Scientist: The target is the PhnA protein from Zooshikella: MAKGFQRDVLRKQQLENFTRELVRRYSAQCELCGARKTKLTVFEVPPVSTEINIEHCILLCETCLQQISHPKLRNIDHWRCLATAVWSEHLAAQVMAVMLTRYFAKEYDWAANLEDTLYLSPEADQWLSEIESFV

The starting minibinder is: GESREEIRDELKIALVQFANFQKNVERPVEDSEENGNSKALTPKKIENWMELYELFQEKIQDLLKELQ

Backbone model:
Amino acid sequence: MAKGFQRDVLRKQQLENFTRELVRRYSAQCELCGARKTKLTVFEVPPVSTEINIEHCILLCETCLQQISHPKLRNIDHWRCLATAVWSEHLAAQVMAVMLTRYFAKEYDWAANLEDTLYLSPEADQWLSEIESFV
Amino acid sequence: GESREEIRDELKIALVQFANFQKNVERPVEDSEENGNSKALTPKKIENWMELYELFQEKIQDLLKELQ
């Protein structure tokens, strides 16, 4: 429907407006793997609501974005970056990193061991409880 | 090549991540012992903590070396 297309275009424009502020806040890097000097795209950490909220947005490089979008193509060696990303000061980035860690913990001991070290804030716990269907 | 400013930014980020990791280890087990999985420090959890500590120390030392 034309209405859905218009909403998608407007939403993408609004998210792009967040890029400058997120670059300023978080040092112009991929907020999961730390890649710099590469294209960074605003990503909405689930759950995605009808209203956009910059506090739920992180900057991702193309590699992280593609692997999040294509679970069967995920390269587990790339995601060793989760060992540091789960300690992010940015709540949305922390939540996304923990979500991925829990996903990999089902199959990989290093991720299960990383998950075992976590004592999350009440805010992070609540957010994670709302995204039960990420996988 | 990274500039010195970029290396300083990376160091700042790594130091903040390390501080959050340390606070996570220092938090007491505040809930009752009746919670599901144990929150007590086990030998395995201590081993996992030490591996993360070494990872952060190596990363921070490498960044400091690049600034010198």

All structures and binding outcomes here are computed, not measured.

Taking this design as the template, can you tell me how binding shifts, if at all, with the binder replacements E30D and L52H?

Colleague: It shifts sharply downward in the prediction, so the template stays. Binder Leu52, on helix 2, rests against target Trp87, Leu114 and Thr117, while histidine keeps only Leu114. Binder Lys45 also loses its hydrogen bond to the target's Asp116 backbone. Position 30 has no lasting contact either way, so a polar ring in a greasy patch is the likelier cause.

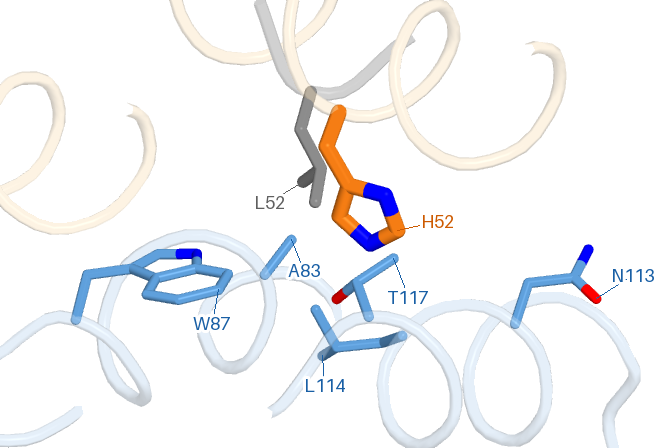
L52H is shown with the old side chain gray, the new one orange, and target Ala83, Trp87, Asn113, Leu114 and Thr117 blue. Here and below, any dashes link polar atoms that lie close in one sampled model; the text goes by what most predictions agree on, which may be fewer bonds.

Scientist: How would you describe the impact of E10D and N24S on binding?

Colleague: Positive, the prediction says, and both enter the template. The shorter Asp10 turns simple contact with target Arg36 into a salt bridge. Binder Ser24 gives up packing against target Leu118 and Tyr119 but still touches Trp87 and bonds to the Thr117 and Tyr119 backbone. New hydrogen bonds join binder Asp9 and Asn48 to target Ser27 and Asp116, respectively. Either replacement could be responsible.

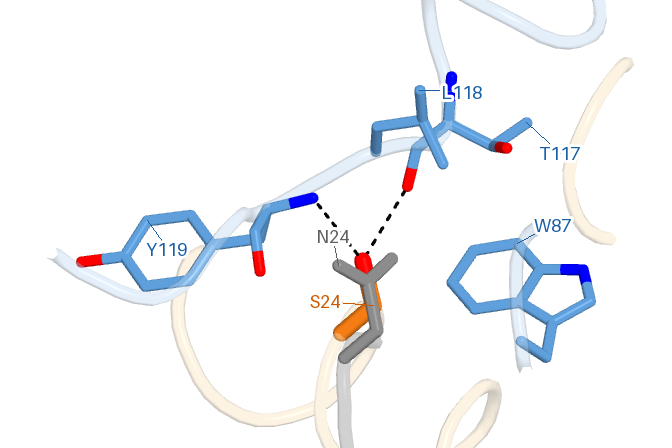
N24S is shown with target Trp87, Thr117, Leu118 and Tyr119.

Scientist: Is binding lost with E2Y, D10T, F21Y and L52E?

Colleague: Yes, predicted binding declines steeply, and the variant is dropped. It cannot be placed reliably, so its contacts are unknown. Plausibly, threonine forfeits the salt bridge to target Arg36, while glutamate buries a charge beside target Trp87 and Leu114.

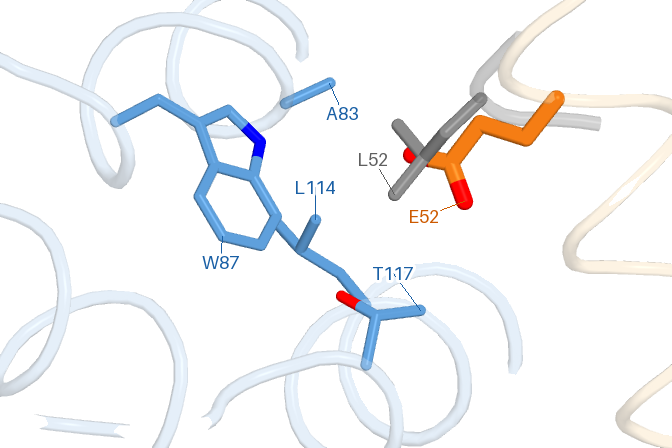
L52E is overlaid on the template's pose, with target Ala83, Trp87, Leu114 and Thr117.

Scientist: Do P28A and K45T give better affinity than the template has?

Colleague: Yes, better predicted affinity, making this the template. Binder Thr45 lies against target Asp116 and hydrogen-bonds to its side chain, where lysine reaches its backbone. Binder Ala28 touches target Tyr119 as proline does, but may relax helix 1. That could explain why binder Arg27 gains a bond to the target's Tyr119 backbone and contact with Leu120. Binder Ala40 also meets that tyrosine.

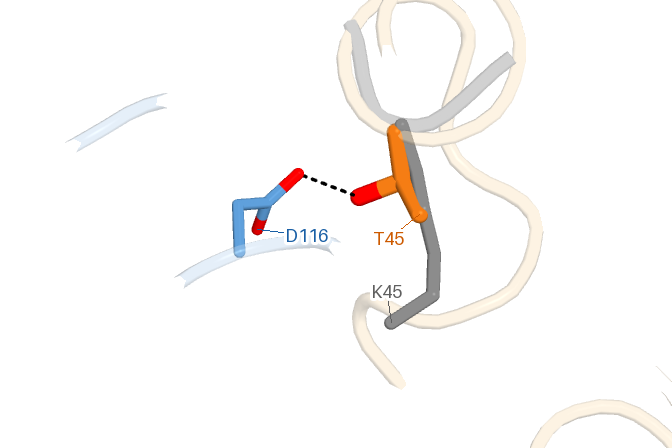
K45T is shown with target Asp116.

Scientist: How does binding shift, if at all, with K12R and D31A?

Colleague: It doesn't shift appreciably in the prediction, so neither is kept. Binder Arg12 gains a salt bridge to target Glu89. Binder Ala31 settles against target Tyr119, but binder Ala40 leaves it, so the changes may offset each other.

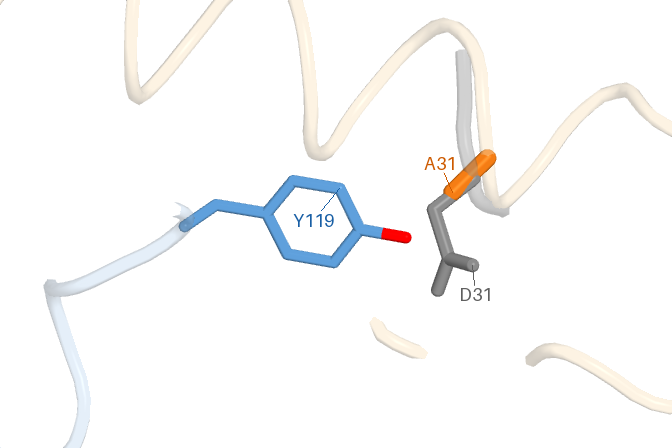
D31A is shown with target Tyr119.

Scientist: What is the impact of I13V and L52N?

Colleague: Negative, by the prediction, and the template stands. Binder Asn52 only grazes target Ala83, Trp87 and Leu114, and binder Asp9 loses its bond to target Ser27. Position 13 is marginal with either side chain, which points to the missing leucine packing as the probable cost.

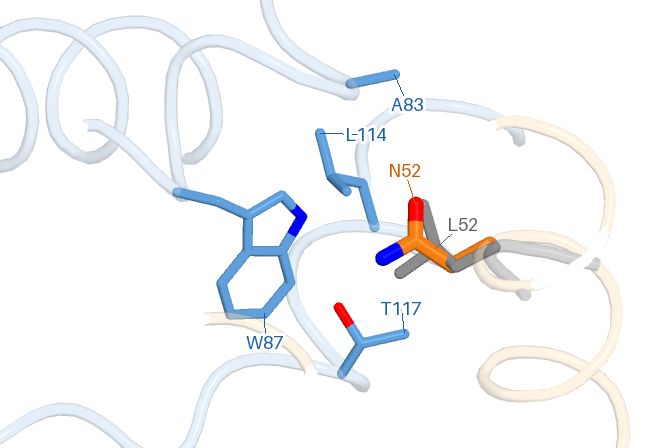
L52N is shown with target Ala83, Trp87, Leu114 and Thr117.

Scientist: Is binding lost with E6M, K44R, N48H and F56Y?

Colleague: Yes, computed binding declines greatly, so none is kept. Binder Met6 loses the salt bridge to target Lys37. Binder positions 9, 17, 45 and 48 lose hydrogen bonds to target Ser27, Thr84 and, for the last two, Asp116. These losses apparently outweigh new bonds from binder Arg44 and His48 to target Asn113, and the arginine's salt bridge to target Asp116. Binder Tyr56 retains contact with target Thr84 and Trp87.

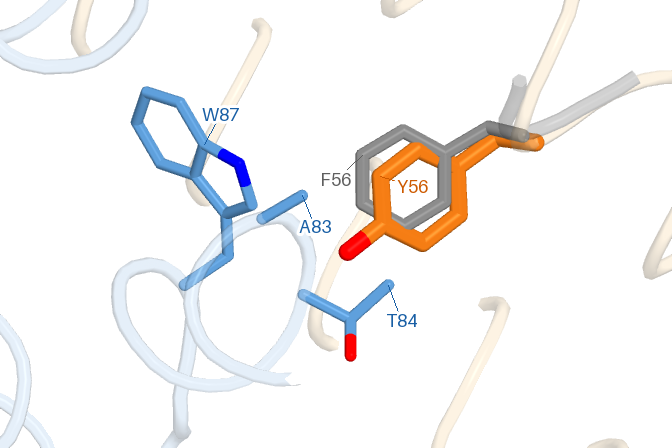
F56Y is shown with target Ala83, Thr84 and Trp87.

Scientist: Do D10E and S24N give better affinity than the template has?

Colleague: No, about equal predicted affinity, so the template keeps Asp10 and Ser24. The salt bridge to target Arg36 and the bond to target Ser27 disappear. In exchange, binder Asn24 regains target Leu118 and Tyr119, and binder Trp49 bonds to the target's Thr117 backbone. Since this undoes an earlier gain at no clear cost, the pair's value seems to depend on the surrounding sequence.

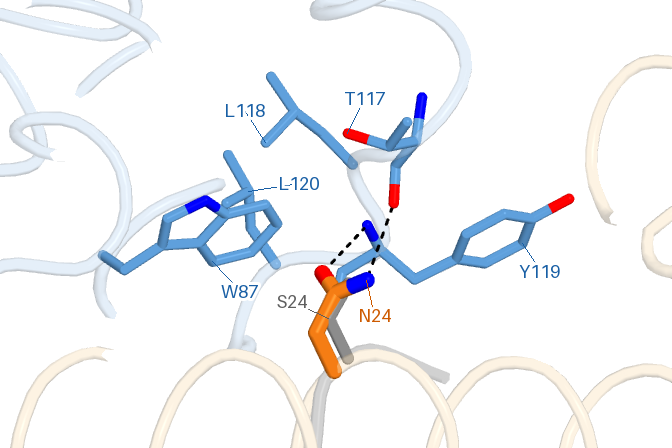
S24N is shown with target Trp87 and Thr117 through Leu120.

Scientist: Can you tell me how binding shifts with K12R, N35K, T42S and W49F?

Colleague: It shifts upward in the prediction, and all four join the template. Binder Phe49 keeps tryptophan's contact with target Thr117 and adds Tyr119, perhaps because the smaller ring fits better. The other positions have no persistent target contact before or after, so W49F is the likeliest contributor, though it isn't isolated.

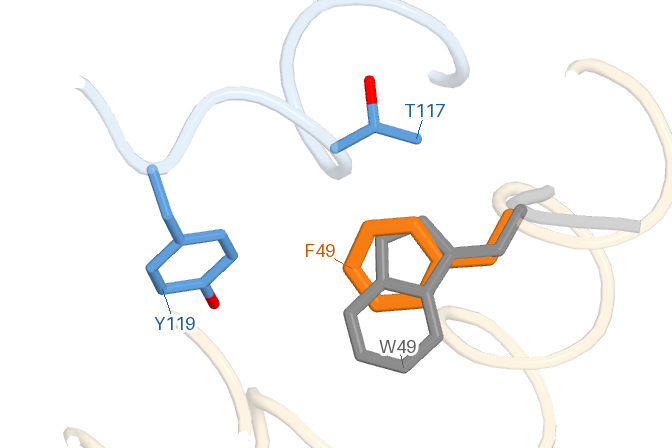
W49F is shown with target Thr117 and Tyr119.

Scientist: How would you describe the impact of F21L and L55K?

Colleague: Negligible, as modelled, and the template is unchanged. Binder Leu21 leans on target Trp87 as phenylalanine does, suggesting a ring is optional there. Position 55 goes from brushing target Ala83 and Thr84 to putting a positive charge near target Arg80, and binder Phe49 loses target Tyr119. Both drawbacks appear tolerable.

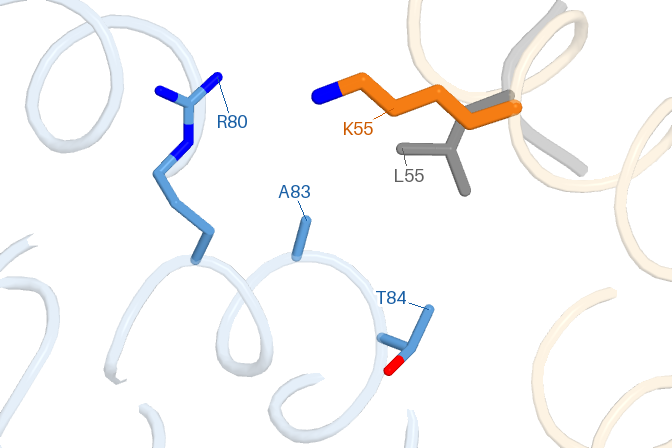
L55K is shown with target Arg80, Ala83 and Thr84.

Scientist: Is binding lost with R27M, N37R, N48D and K59H?

Colleague: Yes, predicted binding falls sharply, with no dependable arrangement of the complex, and the variant is discarded. Template Arg27 lies along target Tyr119, Leu120 and Ser121 and bonds to the backbone there, which methionine's side chain cannot do. Binder Asp48 might also repel target Asp116, the asparagine's bonding partner. Positions 37 and 59 are peripheral in the template.

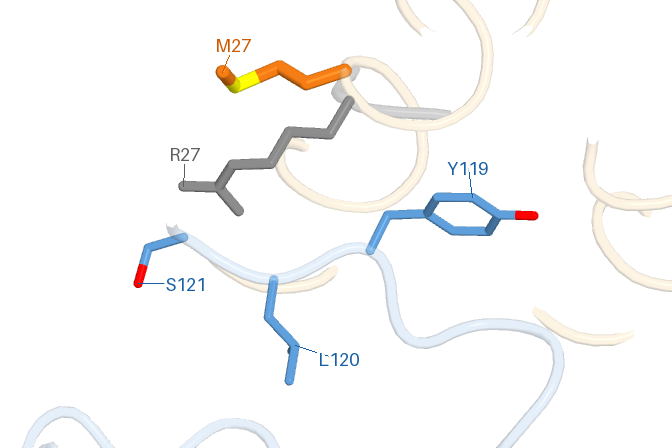
R27M is overlaid on the template's pose, with target Tyr119, Leu120 and Ser121.

Scientist: Do D9E, D10E, S24N and L52Y give better affinity than the template has?

Colleague: No, poorer predicted affinity, so the template stays. The longer acids lose the bond to target Ser27 and the salt bridge to target Arg36. Binder Tyr52 touches target Leu114 and Thr117 but misses Trp87, and binder Gln17 leaves target Thr84. Wider packing by binder Asn24 and a bond from binder Lys39 to the target's Asp116 backbone seemingly cannot compensate.

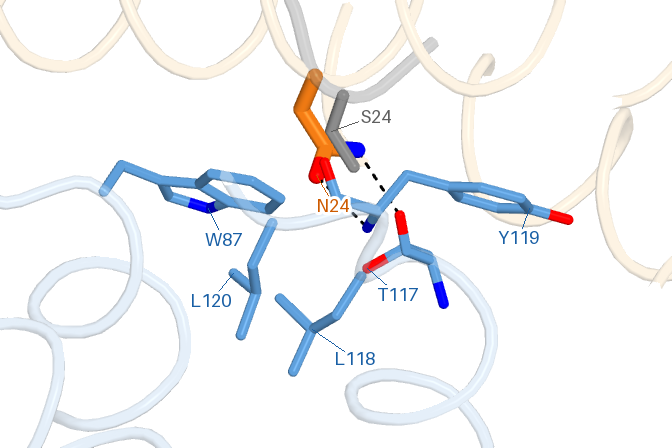
S24N is shown with target Trp87 and Thr117 through Leu120.

Scientist: How does binding shift, if at all, with K44H and N48Y?

Colleague: Predicted binding holds about level, and neither is adopted. Binder His44 bonds to target Asn113, which lysine only skims. Binder Tyr48 trades the bond to target Asp116 for added packing against Leu114 and Thr117. That may balance binder Thr45 and Phe49 losing target Asp116 and Tyr119, respectively.

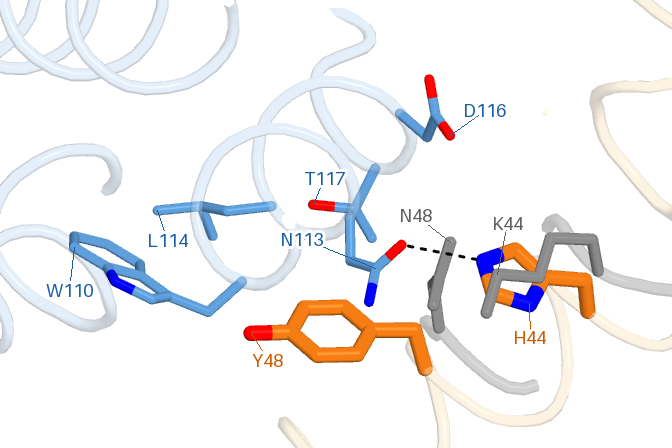
N48Y and K44H are shown with target Trp110, Asn113, Leu114, Asp116 and Thr117.

Scientist: What is the impact of D9L, Q17K, N48Q and L52F?

Colleague: Strongly negative, in the prediction, so none carries forward. No trustworthy complex emerges. Template Asp9, Gln17 and Asn48 bond to target Ser27, Thr84 and Asp116, respectively, so several polar links may fail together, and a ring at position 52 may crowd the leucine's site.

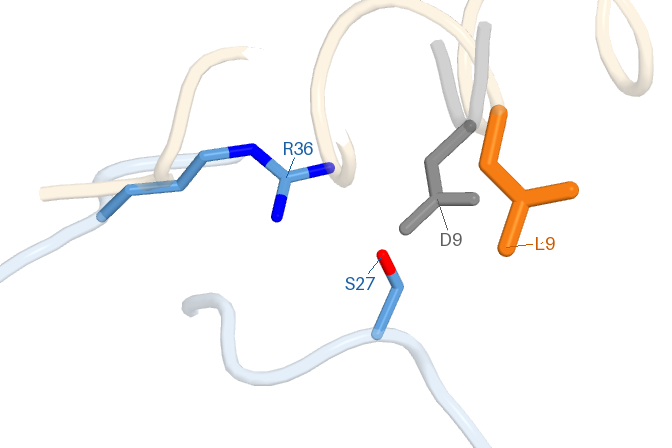
D9L is overlaid on the template's pose, with target Ser27 and Arg36.

Scientist: Is binding lost with Q17L and L55V?

Colleague: Yes, modelled binding declines severely, again without a reliable placement, and the template stands. Binder Gln17 nestles against target Thr84 and Trp87 and bonds to the threonine's backbone, which a leucine side chain cannot do. Binder Leu55 hardly reaches the target, so Q17L is the stronger suspect, although valine could also weaken helix 2.

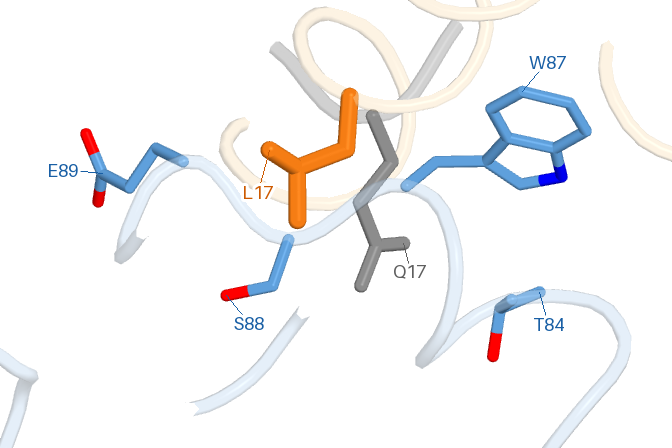
Q17L is overlaid on the template's pose, with target Thr84, Trp87, Ser88 and Glu89.

Scientist: Do V16A, D31A, E34I and T45R give better affinity than the template has?

Colleague: No, about equal computed affinity, so they are left out. Binder Arg45 adds a salt bridge to target Asp116 and a hydrogen bond to target Tyr119. However, binder positions 31, 40 and 49 loosen or lose contact with that tyrosine, and binder Gln17 loses its bond to target Thr84, possibly cancelling the gain. Position 16 still touches target Glu89, and position 34 stays unengaged.

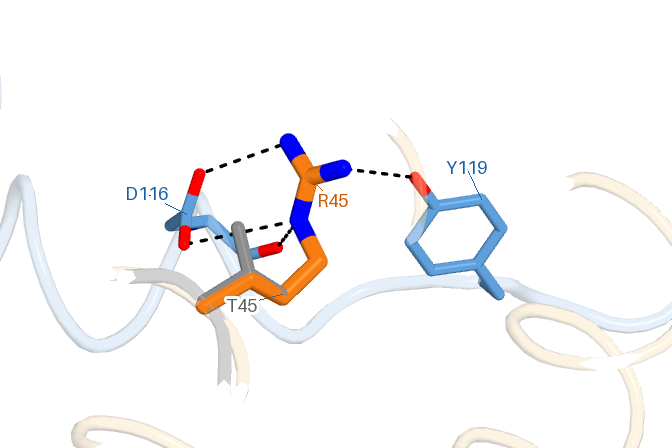
T45R is shown with target Asp116 and Tyr119.

Scientist: Which design is best overall?

Colleague: The template carrying E10D, K12R, N24S, P28A, N35K, T42S, K45T and W49F. It has a confidently modelled interface and is predicted to bind far better than the start.

Its sequence is: GESREEIRDDLRIALVQFANFQKSVERAVEDSEEKGNSKALSPKTIENFMELYELFQEKIQDLLKELQ

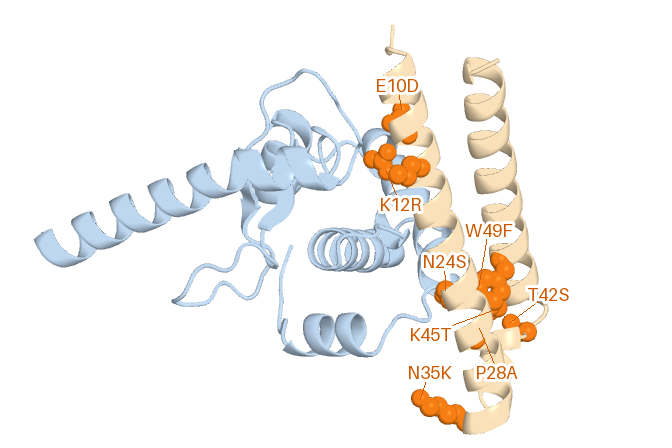
The final complex shows the target in pale blue and the binder in pale orange, with side chains that differ from the start as orange spheres.

Scientist: What does this target want from a binder?

Colleague: The predictions favor hydrophobic cover around target Trp87 from binder Leu52, Phe56 and phenylalanine or leucine at 21. Beside it, they favor polar side chains that bond to the target's backbone: binder Gln17, Asn20, Arg27 and serine or asparagine at 24. Binder Ala28, Ala40 and Phe49 gather around target Tyr119, while binder Lys39, Thr45 and Asn48 engage target Asp116, with some room for exchange. Near the start of helix 1, the binder acids Glu6, Asp9 and Asp10 suit target Lys37, Ser27 and Arg36, respectively.

Because the replacements come in groups, individual preferences remain inferences. Still, every variant replacing binder Leu52 or Gln17 is predicted to bind worse, as are those removing Glu6 or Arg27. The predictions favor leaving those alone, especially avoiding polar, charged or aromatic side chains at 52, and not relying on an extra salt bridge when existing contacts are lost in return.